# A nanobody against a cyanobacterial HicB antitoxin

The starting design was a nanobody modelled against the HicB family antitoxin of a type II toxin-antitoxin system from Cyanophyceae, possibly a single domain of that protein. All structures and binding effects described here are model predictions, not experimental findings.

Target: MKKNQQFTAIIEREGDGYVSLCPELDIASQGDTVEQAKNNLIEALELFFEVADPLEVQNRLRTEVFVTRVEVSVG

Starting nanobody: QVQLVESGGGLVQAGGSLRLSCAASGFTGSIIYDWWYRQAPGKEREWVAAITTRTGRTWYADSVKGRFTISRDNAKNTVYLQMNSLKPEDTAVYYCNVLGYDSSGKLGMYWGQGTQVTVSA

Here is the predicted structure of the unmutated complex.
Amino acid sequence: MKKNQQFTAIIEREGDGYVSLCPELDIASQGDTVEQAKNNLIEALELFFEVADPLEVQNRLRTEVFVTRVEVSVG
Amino acid sequence: QVQLVESGGGLVQAGGSLRLSCAASGFTGSIIYDWWYRQAPGKEREWVAAITTRTGRTWYADSVKGRFTISRDNAKNTVYLQMNSLKPEDTAVYYCNVLGYDSSGKLGMYWGQGTQVTVSA
Repeated sequence: MKKNQQFTAIIEREGDGYVSLCPELDIASQGDTVEQAKNNLIEALELFFEVADPLEVQNRLRTEVFVTRVEVSVG
Repeated sequence: QVQLVESGGGLVQAGGSLRLSCAASGFTGSIIYDWWYRQAPGKEREWVAAITTRTGRTWYADSVKGRFTISRDNAKNTVYLQMNSLKPEDTAVYYCNVLGYDSSGKLGMYWGQGTQVTVSA
């Protein structure tokens, strides 16, 4: 039985394109646009889950990932 | 076209060591993930180890943790499995599995043909 599960996507510009990262699984992808980089990351994640051992996934997903912003003084 | 070629398998005594290699060719883009799997006769394929190319993070099945080490040589596009303290239950065909971009830039999942590892008592 399939279930939907959410993962973090961090997308940043690199040169003329974009890179995308899922930090929970350390899986990355890329695209020419933000949307393409996101969709390619989704495809990579779905391919990963096609072969992944449930124990491998369980081990990885126990790692907490927090994304926040911090304020610092700059010169 | 993508090819994965495993090598380094063979017959070894219990307690011995082997180093498996998986040479990848035909990728013009990035390899994202490398895995080793194994399959003993009459059993389901079992995950052994994984490594990412981005950070070099590694993960291992409990049955091999502390005995096996996965590593990668990015210049040669080759992943390795160093197997130490081998036991008869490690006997299996070992497969490398790669998630990566092929020569046309398409993301895909690729498997090698396997290499036999036999550990005698």

Residues are numbered sequentially along each chain, not by an antibody scheme. The nanobody's CDR2 gathered around target D26, while CDR3 lay along the target helix carrying E43, A44 and L47. Binder W35, Y37, M109 and W111 surrounded target V51. Each variant was made from, and compared with, the best design so far, called the incumbent.

## 1. L107→K

Binder L107, in CDR3, rested against target E43, A44 and L47. With lysine there, predicted affinity was lower, and the starting design stayed. No reliable pose emerged, but a positive charge may have been poorly accommodated on this partly nonpolar patch.

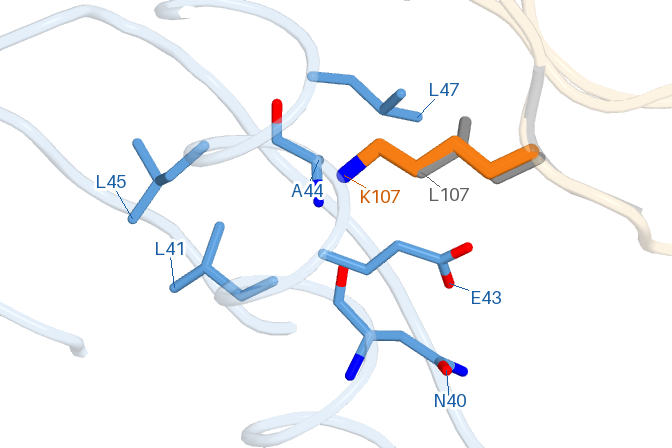
L107→K laid onto the earlier pose near target E43, A44 and L47, with the old side chain gray, the new one orange and target residues blue. The close-ups each come from a single predicted structure, whose polar contacts are dashed; the discussion ignores those that don't recur across predictions.

## 2. Y33→E/L107→N

Binder Y33, in CDR1, touched target I27 and hydrogen-bonded to R60 and the L25 backbone; L107 lay on the helix. Predicted affinity was much higher, and this variant became the incumbent. E33 formed a salt bridge with target R60, though close to the like-charged E56. N107 hydrogen-bonded to target E43 and the N40 backbone. Either set of polar contacts could have contributed.

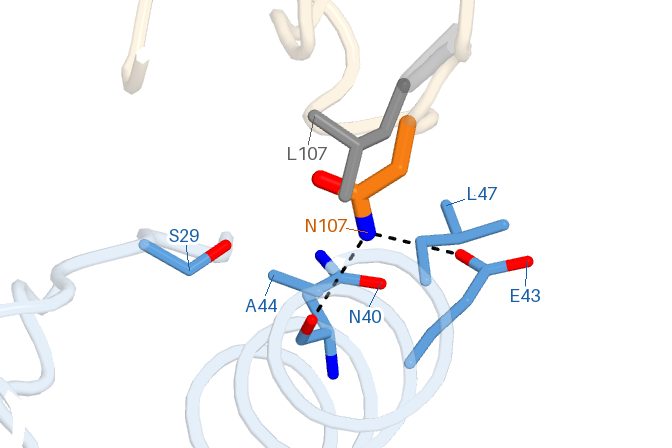
L107→N beside target N40, E43 and A44.

## 3. N97→F/N107→D

Binder N97, in CDR3, only grazed target V51, while N107 bonded to N40 and E43. The pair gave lower predicted affinity and was dropped. F97 packed against V51, but D107 lost both of asparagine's hydrogen bonds, gaining one to the target's A44 backbone. Its charge beside E43 was a plausible cost, although the mutations were not separated.

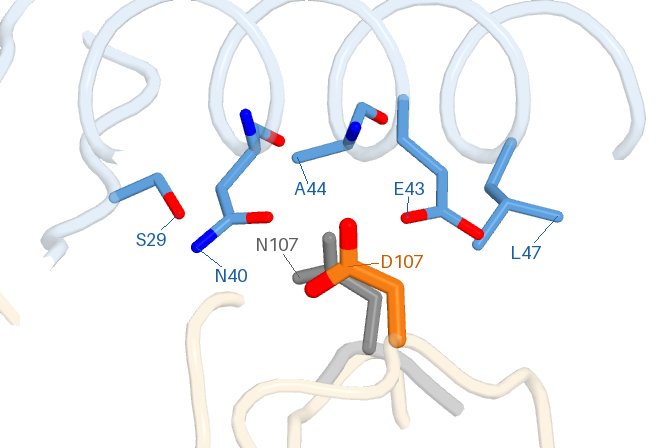
N107→D near target E43, A44 and L47.

## 4. T55→I/D102→A

Binder T55, in CDR2, hydrogen-bonded to target D26; D102, in CDR3, had no lasting contact. Predicted affinity was lower, so the incumbent stood. A102 also stayed clear of the target. I55 still touched D26 but offered its carboxylate no hydroxyl, a possible reason for the decline even though binder T52 picked up a bond to that side chain.

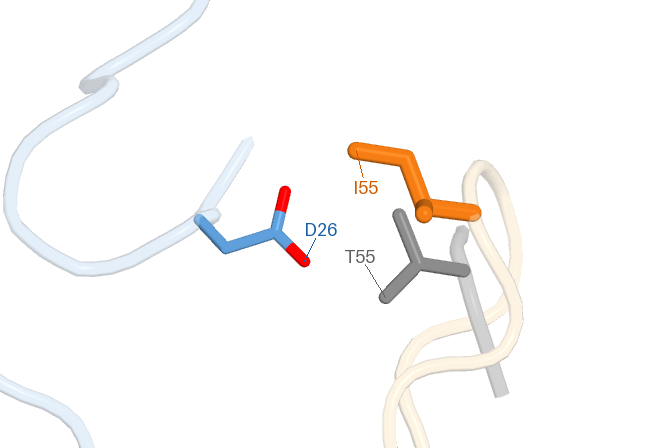
T55→I next to target D26.

## 5. R57→V

Binder R57, in CDR2, sat near the like-charged target R62. Valine left predicted affinity lower and was not kept. It made no persistent contact. Since an apparent repulsion disappeared and binder K106 gained a salt bridge with target E43, the contacts did not explain the result.

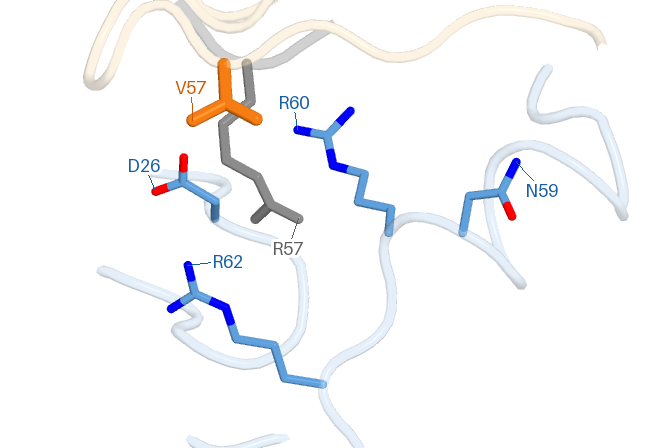
R57→V with target D26, N59, R60 and R62.

## 6. E33→Y/D102→T

Binder E33 paired with target R60 near E56, and D102 lacked a steady partner. This variant had lower predicted affinity and was set aside. The restored tyrosine touched target I27 and F48 and bonded to the L25 backbone, but did not engage R60. That loss may have mattered, though an indirect effect of T102, also without a partner, remained possible.

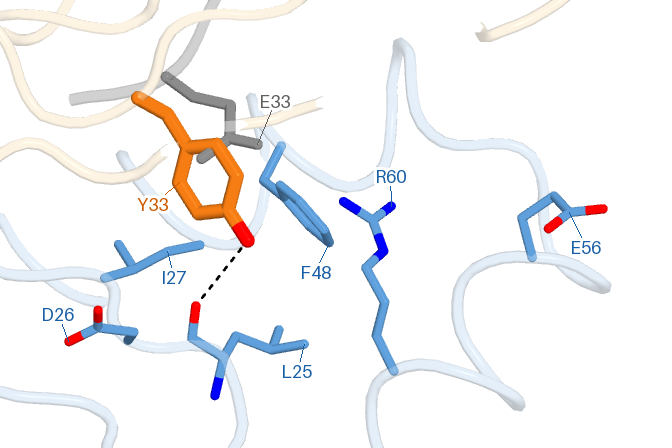
E33→Y among target L25, I27, F48 and R60.

## 7. M109→Y

Binder M109, in CDR3, lay against target L47 and V51. Predicted affinity came out lower, and methionine stayed. Y109 kept both contacts and added a hydrogen bond to target E50, so lost contacts were not the explanation. A rigid ring may have fitted less comfortably than an aliphatic chain.

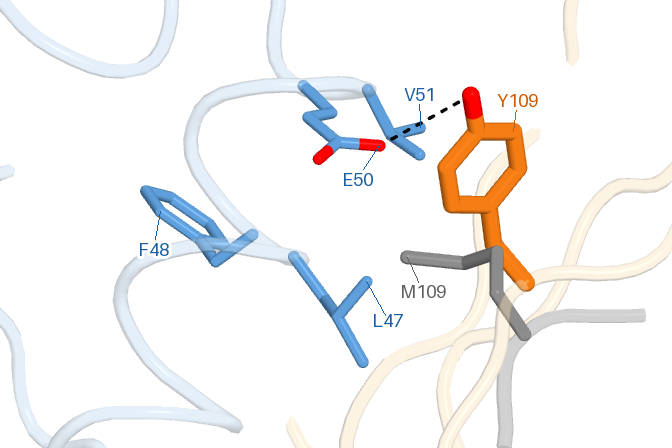
M109→Y against target L47, E50 and V51.

## 8. W35→Y/R57→D

Binder W35, in CDR1, covered target F48 and V51 and hydrogen-bonded to E56; R57 lay near target R62. Much lower predicted affinity ruled the variant out. It could not be placed reliably. Tyrosine may have failed to reproduce the indole's broad surface and well-placed donor, but the charge reversal could also have been responsible.

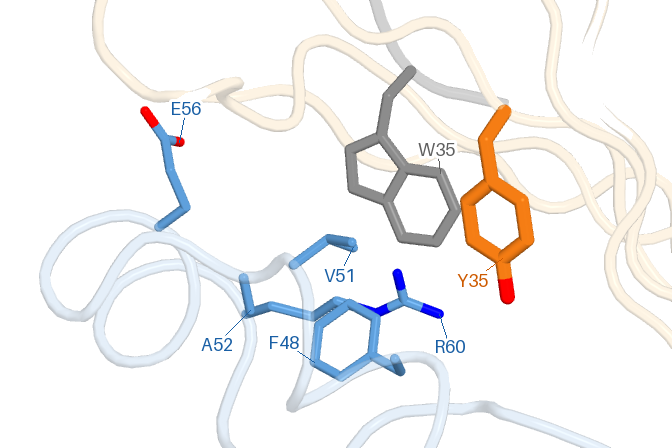
W35→Y near target F48, V51 and E56.

## 9. T52→W/S104→G

Binder T52, in CDR2, bonded to the backbone of target D26, whereas S104, in CDR3, made no regular contact. Predicted affinity was far lower, and neither mutation was retained. With the pose uncertain, crowding by tryptophan and extra loop flexibility from glycine were both possible causes.

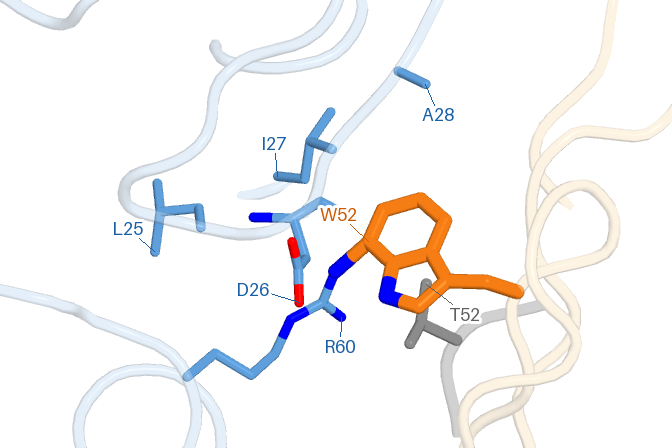
T52→W beside target L25, D26 and I27.

## 10. W59→V/M109→F

Binder W59, in CDR2, leaned on target E56, N59 and R60, and M109 on L47 and V51. The incumbent held, as predicted affinity was much lower. V59 reached the same residues with a smaller side chain, and F109 kept only V51. Reduced coverage at 59 or another awkward ring at 109 might have been to blame.

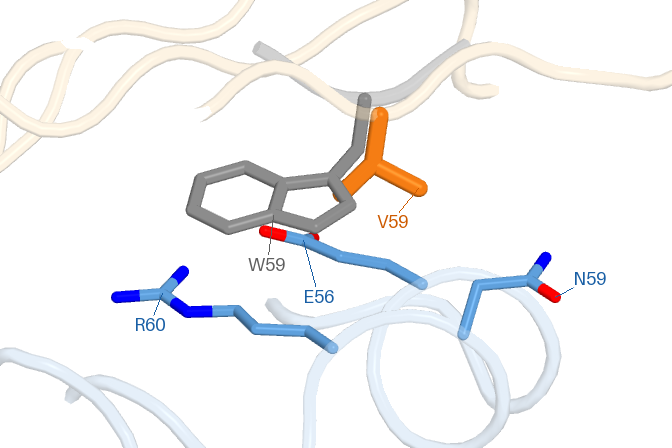
W59→V facing target E56, N59 and R60.

## 11. L99→Y

Binder L99, in CDR3, nestled against target A44 and L47. Tyrosine was discarded, with far lower predicted affinity. No dependable pose was found; the space against the helix may have been too tight for a ring.

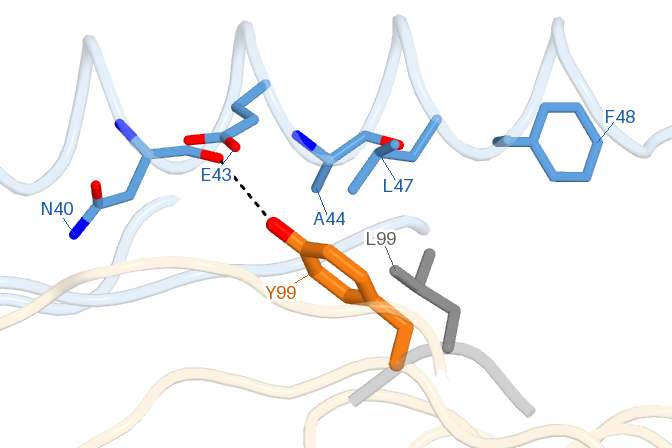
L99→Y near target A44, L47 and F48.

## 12. N107→E

Binder N107 hydrogen-bonded to target E43 and the N40 backbone. With glutamate, predicted affinity was much lower, so asparagine remained. E107 reached target S29 but gave up both bonds and brought negative charge near E43. Together with the lysine and aspartate variants, this suggested that the site preferred an uncharged residue.

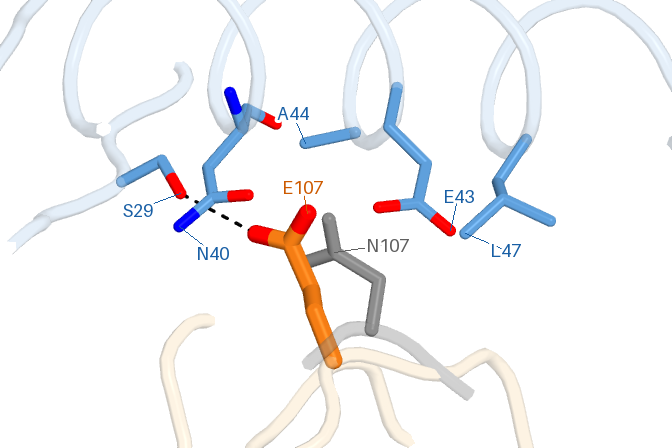
N107→E among target S29, N40, E43 and A44.

## 13. L99→F

Binder L99 still contacted target A44 and L47. Phenylalanine gave far lower predicted affinity, and leucine was kept. Again the pose was unreliable. Because this ring has no hydroxyl, aromatic size or shape seemed a likelier problem than polarity in both substitutions.

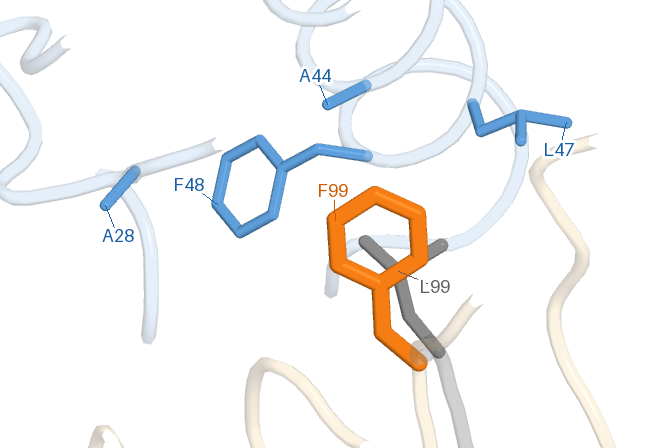
L99→F near target A28, A44, L47 and F48.

## 14. Y101→W/M109→L

Binder Y101, in CDR3, touched target Q30, while M109 spanned L47 and V51. Predicted affinity was higher, making this the new incumbent. W101 lay against target N40, and L109 against V51 alone. Binder N107 gained a hydrogen bond to target S29 and, through its backbone, another to E43. CDR3 may have seated better, though neither mutation could be credited alone.

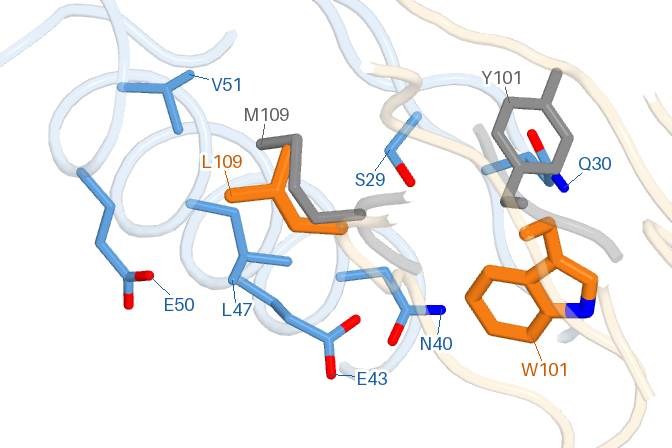
Y101→W/M109→L with target Q30, N40, L47 and V51.

## 15. I32→Y/L109→A

Binder I32, in CDR1, brushed target I27, A28 and A44; L109 contacted V51. The variant showed much lower predicted affinity and went no further. Y32 packed against A44, but A109 scarcely reached the helix, and binder N107 lost its two newest bonds. Either the added bulk or the shortened side chain could have unsettled CDR3.

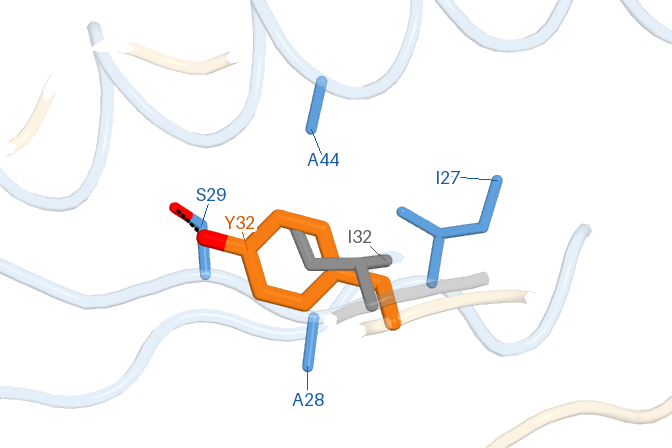
I32→Y beside target I27, A28 and A44.

## 16. E33→N

Binder E33 formed a salt bridge with target R60 while lying near E56. Asparagine gave higher predicted affinity and was carried forward. N33 hydrogen-bonded to R60, probably preserving a useful link while removing repulsion from E56.

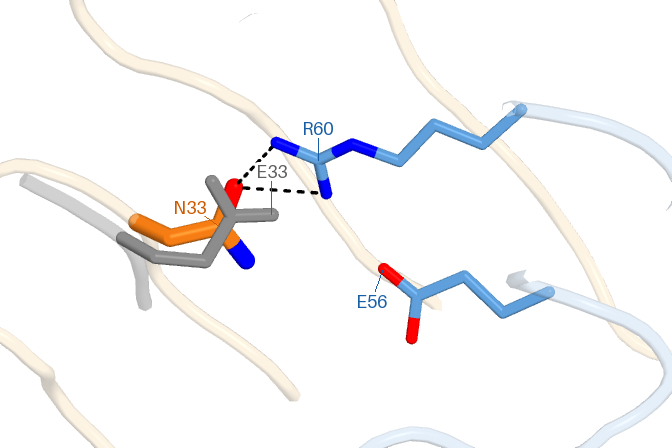
E33→N with target E56 and R60.

## What the predictions favor

The best design carried Y33→N/Y101→W/L107→N/M109→L, and its predicted affinity was much higher than that of the start, with a confidently modelled interface.

Final nanobody: QVQLVESGGGLVQAGGSLRLSCAASGFTGSIINDWWYRQAPGKEREWVAAITTRTGRTWYADSVKGRFTISRDNAKNTVYLQMNSLKPEDTAVYYCNVLGWDSSGKNGLYWGQGTQVTVSA

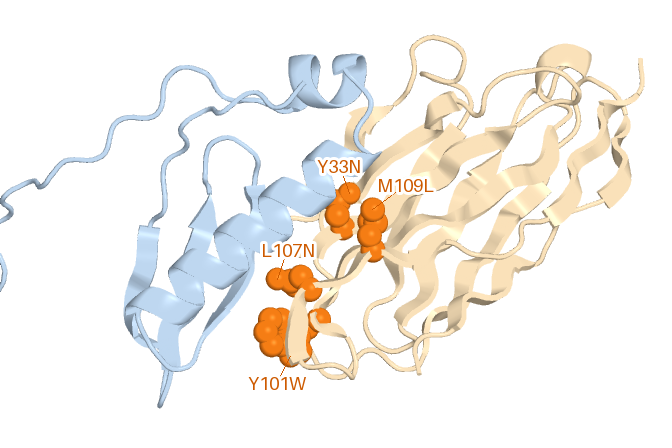
The final complex, with the target pale blue, the binder pale orange and side chains that differ from the start shown as orange spheres.

The predictions favored nonpolar coverage of target L47, F48 and V51. Binder W35, Y37 and W111 supplied aromatic surface, while positions 99 and 109 did best with medium-sized aliphatic chains, leucine in the final design. Tryptophans at binder 47, 59 and 101 extended the contact, although their individual contributions were not isolated.

Around that core, neutral hydrogen-bonding groups were favored: binder N33 facing target R60, N107 among target S29, N40 and E43, and T52 and T55 at target D26, which also formed a salt bridge with binder R54. The changes to avoid were rings at binder 99 or 109, charge at 107 and an acid at 33, beside target E56. Replacing binder R57 also fared poorly, despite its position near target R62.